Designing an antibody Fv against a putative tail fiber protein

The target was a putative tail fiber protein containing a gp53-like C-terminal domain.

Target sequence, possibly a single domain of that protein: MASFASGDGWMKLPNGKILQYGRGEAMPKLSTQTMRITFPIPFPKKADIAMLSHSGDGGAPFGAGRGFVMSVEGPTLTGFNSAYRTASTSDKVSMNYSWWAVGE

Starting Fv, numbered sequentially along each chain: VH: QVQLVQSGAEVKKPGASVKVSCKASGYTFTRNAAHWVRQAPGQGLEWMGWIIAVLGTANYAQKVQGRVTMTADTSTSTAYMDLRSLRSDDTAVYYCARQIRIDGLEVWGQGTTVTVSS VL: DIVMTQTPLSLSVTPGQPASISCKSSQSLLVSKGNNMLYWYLQKPGQPPQLLIYEASNRASGVPDRFSGSGSGTDFTLKISRVEAEDVGIYYCMQELQLPFTFGQGTKVEIK

Co-folded model of the target and the binder:
């Protein structure tokens, strides 16, 4: 049986890689903004991949002409950045988001 | 409020080893890396490496690779830097530093002076 | 290794006058549009360094607004709009994009 160290927002995988994950909230504007998401712990060697998605409403109905555009950019050992904006005509709706990353 | 307190000054002969401790108070030790940065007299800052306490994993700058070991004891919230085969050019102030909310080194220890002389 | 080069290495300033310090990296520090892994520290005499600016342009908590950072890619600037006596010390830029993390040589700021 492999030993699986873990903590809040991270866990070791059987292949020696580390999975990290989390949630957050942003207020997207009509123009593109950027944010940085910091990993719970640094990756010791490299960040292989990070993924980000909005995770439903920030108080608005799903699919009601609302959407968010977002990227995952430059994962580093300590985090990644996202360029993001609302895809709707309103900048008054918050965006809940979820993310995960894998590295070693 | 996070505070880093380092062990006291050391005087060593060439070829010896030194182990510097860095005790954290507040809630930071289990989440981020402890960095070690040194500064020779009259010189700039030099990053030596970091230890990710919860993983027990460290990375070192090439200049000290093979002579340094960084460890951490999560039960006492203390990070350690052990530098072996000391030379006179290892004479420096050794700092520990930590990230808290952002990537920058937000909290620094008071520094530990290590003097290597015959 | 990413080499960080600061200019000038020394700066004498009359109190109340502006100061400007350049930091150039041997590789781009840009992670995404508007975000660079570049950090500024001040080491006052007899003290450990303290963080001033993170991600090129954001002031750390408690840092006076007379300090500002700018730049992107490989060229970065720290400005002090009006130098005060408490601003004396050595200023360092640092990259945190890739291991090993590296500092510039430092810029000593003095009052004349």

All structures and outcomes here came from a model's predictions, and none was measured in an experiment.

Round 1 paired light-chain Ser32Tyr and Met37Gln, both in CDR-L1. Ser32 had hydrogen-bonded to target Glu73 and rested against target Asn81, while Met37 lay against target Arg36. Computed against the starting design, which was the first reference, the pair was flat for binding and was dropped. Tyr32 touched target Thr34, Glu73 and Ala83 without the hydrogen bond, Gln37 made only faint contact, and light-chain Asn35 lost its bond to target Asn81. Gains and losses may have cancelled.

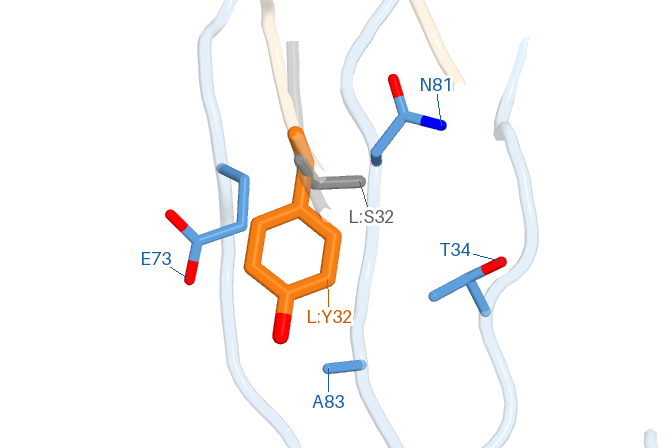
Light-chain Ser32Tyr, with the old side chain in gray, the new one in orange, and target Thr34, Glu73, Asn81 and Ala83 in blue. Only one of the repeated predictions is pictured each time, with dashes for its possible hydrogen bonds; only those that persist from model to model count as bonds in the text.

Round 2 tried light-chain Gly34Asp, at a CDR-L1 position with no lasting target contact. There was reason to expect that it made binding stronger, and the variant became the reference. Asp34 also stayed clear of the target, but light-chain Val31 gained a backbone-to-backbone hydrogen bond with target Gly74. Replacing a flexible glycine may have helped indirectly by settling the loop.

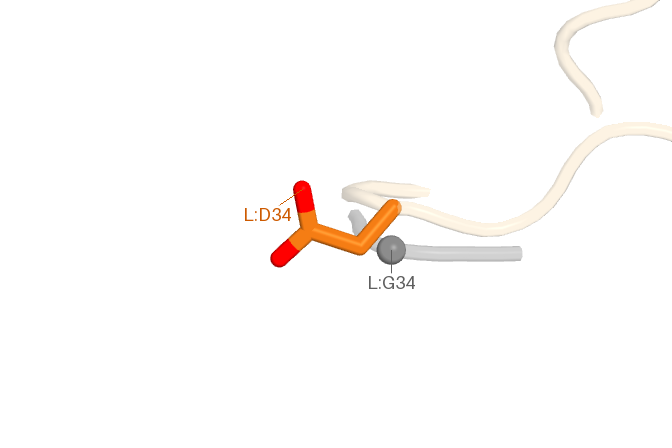
Light-chain Gly34Asp, with no target residue close enough to draw.

Round 3 combined heavy-chain Val54Leu in CDR-H2 with Arg101Gly in CDR-H3. Val54 had nestled against target Trp10 and Ile41, whereas Arg101 only grazed target Thr38. The variant probably bound worse, by the prediction, and was discarded. Leu54 kept Trp10 but lost Ile41, and Gly101 still grazed Thr38. Either a poorer hydrophobic fit or a floppier CDR-H3 could have been responsible.

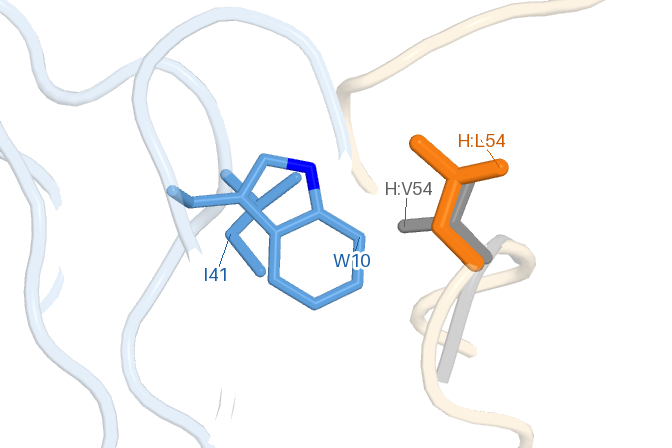
Heavy-chain Val54Leu beside target Trp10 and Ile41.

Round 4 made heavy-chain Asp103Tyr in CDR-H3. The aspartate had formed a salt bridge with target Arg36 and a hydrogen bond with target Thr78. Swapping in tyrosine was predicted to leave a weaker binder, so the reference stood. Tyr103 found no stable contact, and the backbone bond between light-chain Val31 and target Gly74 disappeared. Extra packing elsewhere, on target Pro44 and Leu77, apparently could not repay the lost polar interactions.

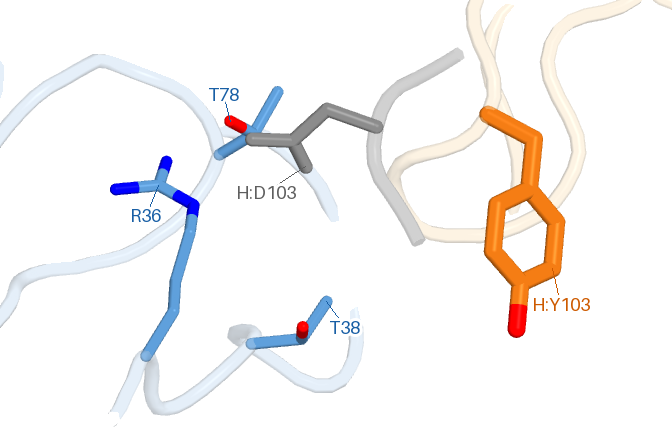
Heavy-chain Asp103Tyr with target Arg36, Thr38 and Thr78.

Round 5 joined light-chain Ser32Arg with Leu99Lys in CDR-L3. Ser32 had touched target Glu73 and Asn81, and Leu99 had leaned on target Leu77. The prediction for this variant came down to worse binding, and it was not kept. The Fv shifted on the target, with Arg32 hydrogen-bonding to the backbone of target Gly74 and Pro75, and Lys99 to that of target Pro44. The leucine contact was gone, as were light-chain Val31's contacts with target Gly74 and Thr76. The new bonds seemed a poor exchange for the old fit, though neither mutation could be blamed alone.

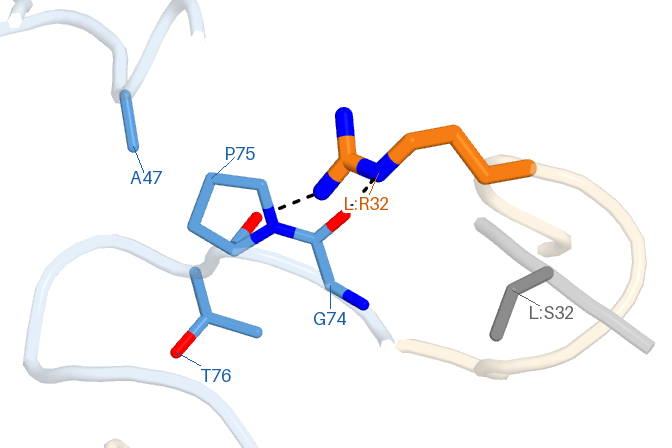
Light-chain Ser32Arg near target Gly74, Pro75 and Thr76, with the old binder laid onto the new pose.

Round 6 tested heavy-chain Asn32Gly in CDR-H1, where the asparagine had just brushed target Pro40 and Pro42. Computed against the reference, the mutation was positive for binding and was carried forward. Gly32 formed a backbone-to-backbone hydrogen bond with Pro40. Heavy-chain Ala33 now met target Pro42, heavy-chain Ile52 reached target Ile41, and heavy-chain Asp103 bonded to target Thr38. Removing the side chain likely let the loop sit closer, outweighing the light chain's loss of its bond to target Gly74 and its salt bridge to target Arg36.

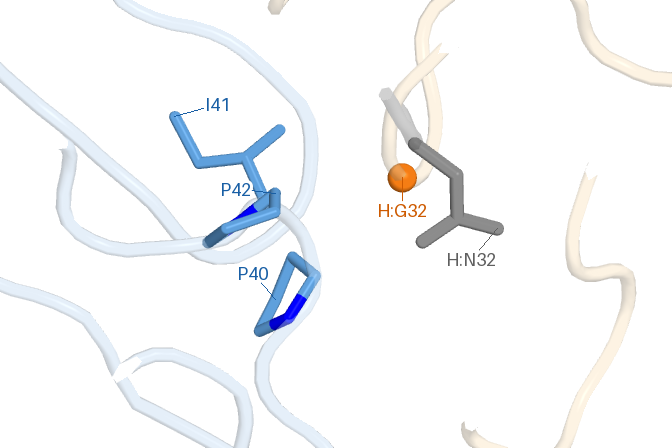
Heavy-chain Asn32Gly beside target Pro40, Ile41 and Pro42.

Round 7 introduced light-chain Leu97Trp in CDR-L3, where leucine had scarcely reached target Thr76. Binding was expected to be neither stronger nor weaker, and leucine stayed. The larger ring did press against Thr76, and light-chain Glu55 regained its salt bridge to target Arg36, but heavy-chain Asp103 lost its bond to target Thr38. This looked like an even trade.

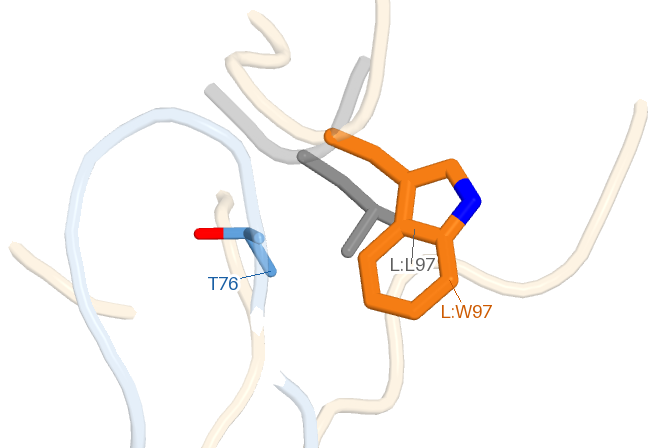
Light-chain Leu97Trp next to target Thr76.

Round 8 examined heavy-chain Ile52Leu in CDR-H2. The isoleucine had spanned target Ile41, Pro42 and Pro44. As modelled, the variant probably bound worse, and it was set aside. Leu52 retained only Pro42, and nearby heavy-chain Leu55 lost target Ile18. Leucine matches isoleucine in size but branches one carbon farther out, which suggested that this hydrophobic patch was sensitive to shape.

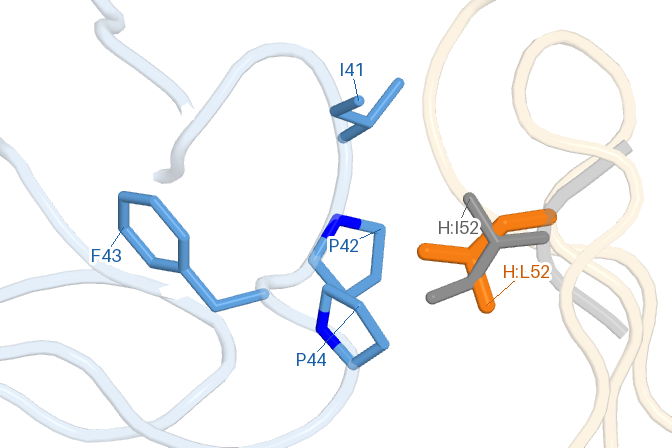
Heavy-chain Ile52Leu with target Ile41, Pro42, Phe43 and Pro44.

Round 9 made heavy-chain Ile102His, at a CDR-H3 position that skimmed target Thr38. Swapping in histidine was predicted to leave an equally good binder, and the reference did not change. His102 made the same marginal contact, so the change in polarity presumably had little to act on.

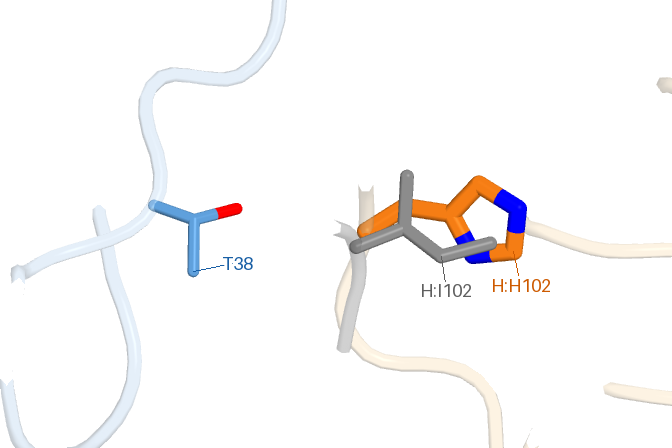
Heavy-chain Ile102His near target Thr38.

Round 10 tried heavy-chain Ala33Arg in CDR-H1, where alanine had sat against target Pro42. Here the prediction was far worse binding, and the variant was rejected. The model could not place it on the target reliably, leaving no new contacts to interpret. Plausibly, a long, charged side chain did not fit where a methyl group had met a proline ring.

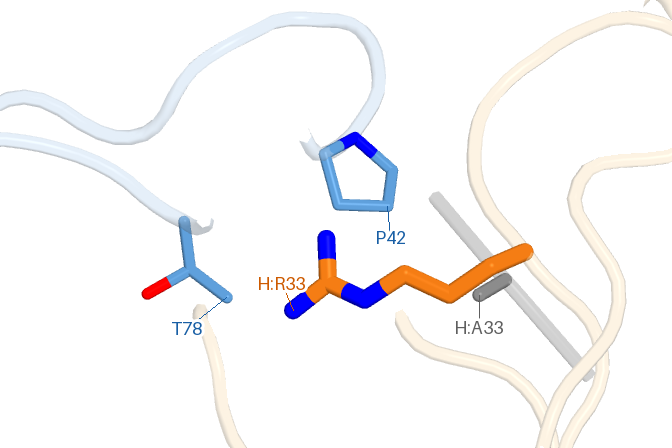
Heavy-chain Ala33Arg with target Pro42 and Thr78.

Round 11 coupled heavy-chain Thr57Met in CDR-H2 with light-chain Asn35Thr in CDR-L1. Thr57 had touched target Pro44, while Asn35 hydrogen-bonded to target Thr34 and lay against target Asn81. The computed effect on binding was flat, and neither mutation was retained. Met57 still touched Pro44, and Thr35 stayed against Asn81 and directed its hydrogen bond there. Each replacement seemed to do roughly its predecessor's job.

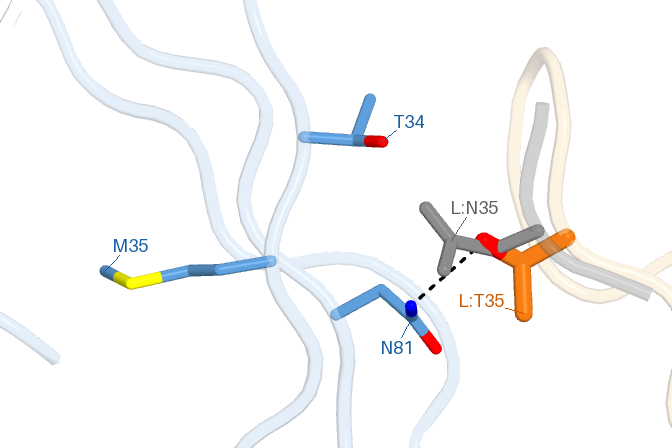
Light-chain Asn35Thr beside target Thr34, Met35 and Asn81.

Round 12 tested heavy-chain Trp50Tyr in CDR-H2. The tryptophan had covered target Pro42, Leu77 and Thr78. There was reason to expect weaker binding, so tryptophan remained. Tyr50 made only glancing contact with target Pro42, Phe43 and Leu77. Its smaller ring was probably unable to bridge the two target loops as the indole had.

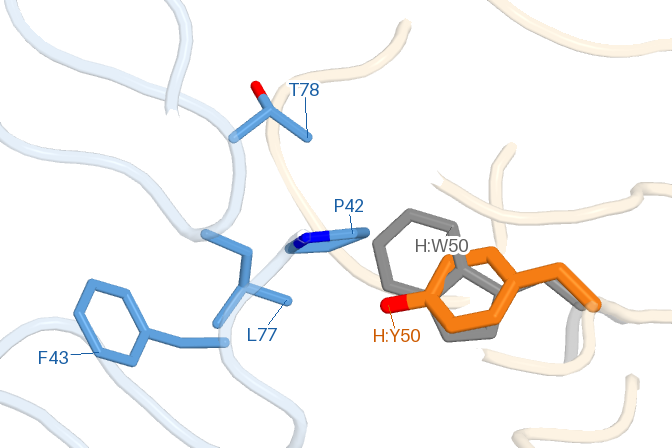
Heavy-chain Trp50Tyr with target Pro42, Phe43, Leu77 and Thr78.

Round 13 returned to heavy-chain Asp103Tyr, now on a reference carrying heavy-chain Gly32. Here the aspartate had a salt bridge to target Arg36 and hydrogen bonds to target Thr38 and Thr78. The variant probably bound about equally, according to the model, and was not adopted. Tyr103 lay against target Thr38, Phe39, Pro42 and Thr78 and hydrogen-bonded to the Phe39 backbone. Gly32 may have allowed the ring to reach a compensating site that it had missed in round 4. The cost of a mutation thus depended on its background.

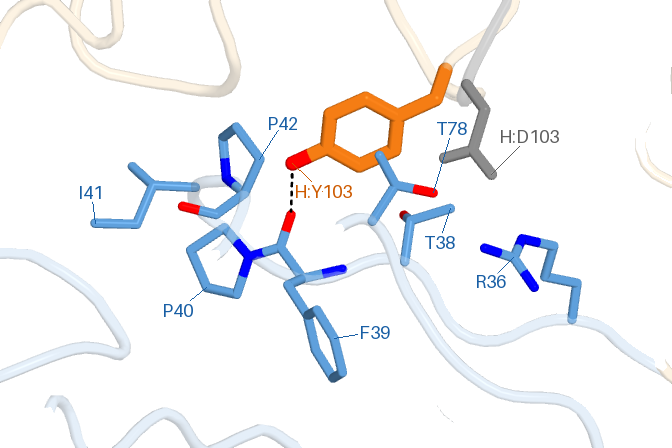
Heavy-chain Asp103Tyr among target Arg36, Thr38, Phe39, Pro42 and Thr78.

Round 14 made light-chain Met37Tyr, where methionine had rested on target Arg36. Swapping in tyrosine was expected to leave a weaker binder, and the reference held. Tyr37 hydrogen-bonded to Arg36 and packed against it and target Thr76. However, heavy-chain Asp103 lost its packing on Arg36 and its bond to target Thr38, and light-chain Asn35 lost its bond to target Thr34. The bulky ring may have won its contacts by disturbing its neighbours.

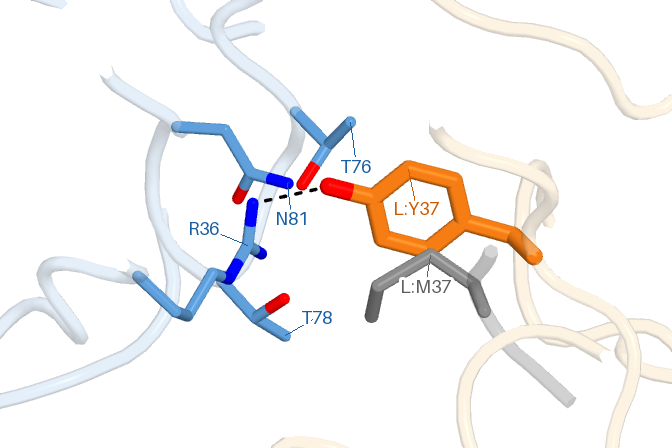
Light-chain Met37Tyr with target Arg36, Thr76, Thr78 and Asn81.

Round 15 combined heavy-chain Gln99Pro in CDR-H3 with light-chain Met37Leu. Gln99 had no persistent target contact, and Met37 had lain against target Arg36. The upshot for this variant was better predicted binding, and it became the reference. Pro99 stayed off the target, while Leu37 touched both Arg36 and target Thr76. Heavy-chain Asp103 kept its salt bridge but lost its bonds to target Thr38 and Thr78. Proline may have stiffened the loop, or leucine may have fitted more snugly, but neither was tested alone.

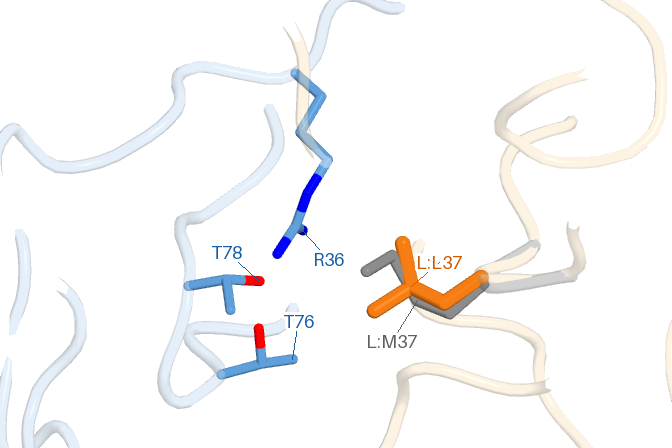
Light-chain Met37Leu beside target Arg36, Thr76 and Thr78.

Round 16 tried heavy-chain Gly32Leu, at the glycine whose backbone bonded to target Pro40. Computed against the reference, it was strongly negative for binding and was dropped. Leu32 held no stable contact, heavy-chain Ala33 came off target Pro42, and CDR-H2 lost contacts with target Thr78 and Ile41. Heavy-chain Arg31 picked up a bond to the Pro40 backbone, evidently too little to compensate. Together with the earlier asparagine, this suggested that a side chain here obstructed close approach.

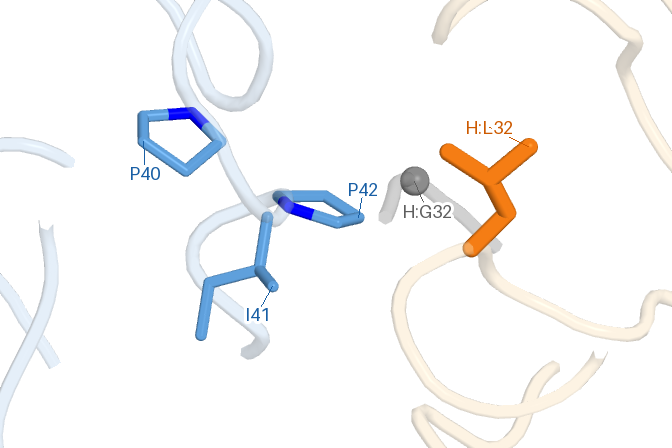
Heavy-chain Gly32Leu with target Pro40, Ile41 and Pro42.

Round 17 made light-chain Leu30Gln, at a CDR-L1 position that had not engaged the target. Binding was expected to become neither stronger nor weaker, and leucine stayed. Gln30 did not engage the target either, which likely explained the indifference.

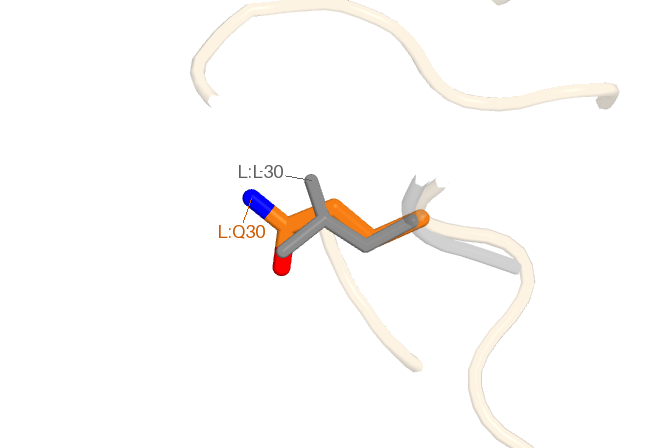
Light-chain Leu30Gln, with no target residue near enough to show.

The best design overall was the reference from round 15, carrying heavy-chain Asn32Gly and Gln99Pro with light-chain Gly34Asp and Met37Leu. It was predicted to bind far better than the starting Fv, although its modelled interface was only moderately confident.

Final Fv sequence: VH: QVQLVQSGAEVKKPGASVKVSCKASGYTFTRGAAHWVRQAPGQGLEWMGWIIAVLGTANYAQKVQGRVTMTADTSTSTAYMDLRSLRSDDTAVYYCARPIRIDGLEVWGQGTTVTVSS VL: DIVMTQTPLSLSVTPGQPASISCKSSQSLLVSKDNNLLYWYLQKPGQPPQLLIYEASNRASGVPDRFSGSGSGTDFTLKISRVEAEDVGIYYCMQELQLPFTFGQGTKVEIK

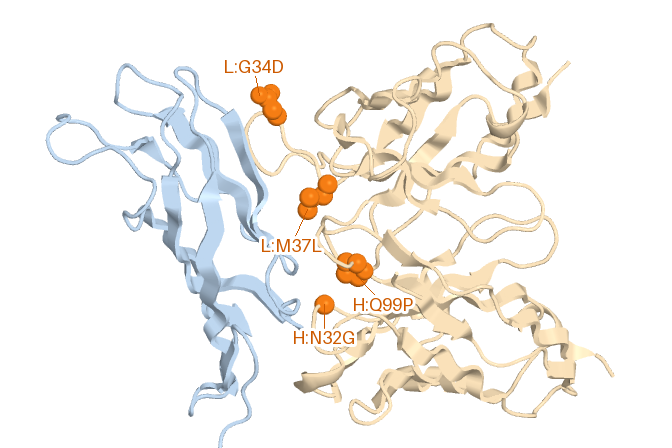
The whole final complex, with the target in pale blue, the binder in pale orange, and side chains that differ from the start as orange spheres.

Above all, the predictions favored a close heavy-chain fit around the target loop from Pro40 to Pro44. That meant glycine at heavy-chain position 32, for the backbone bond to Pro40, and a small alanine at 33. Leucine at the first and arginine at the second were the costliest mutations. In CDR-H2 they favored hydrophobic side chains of particular shapes: the broad Trp50 across target Pro42, Leu77 and Thr78, the beta-branched Ile52 along the loop, and probably Val54, which shared target Trp10 and Ile41 with heavy-chain Leu55. Even conservative substitutions there were best avoided.

Around target Arg36, the preferred design kept a salt bridge from heavy-chain Asp103, for which tyrosine was at best an equal. It had an aliphatic residue rather than an aromatic one at light-chain position 37, with leucine favored in company with heavy-chain Pro99. Light-chain Asp34 appeared to help without touching the target. Small polar residues at light-chain positions 32 and 35 sufficed near target Asn81, and light-chain Leu99 covered target Leu77, while positive charges placed at 32 and 99 together were disfavored. Changes at light-chain positions 30 and 97 or heavy-chain position 102 offered no predicted gain, and new hydrogen bonds alone were no guarantee of a better design.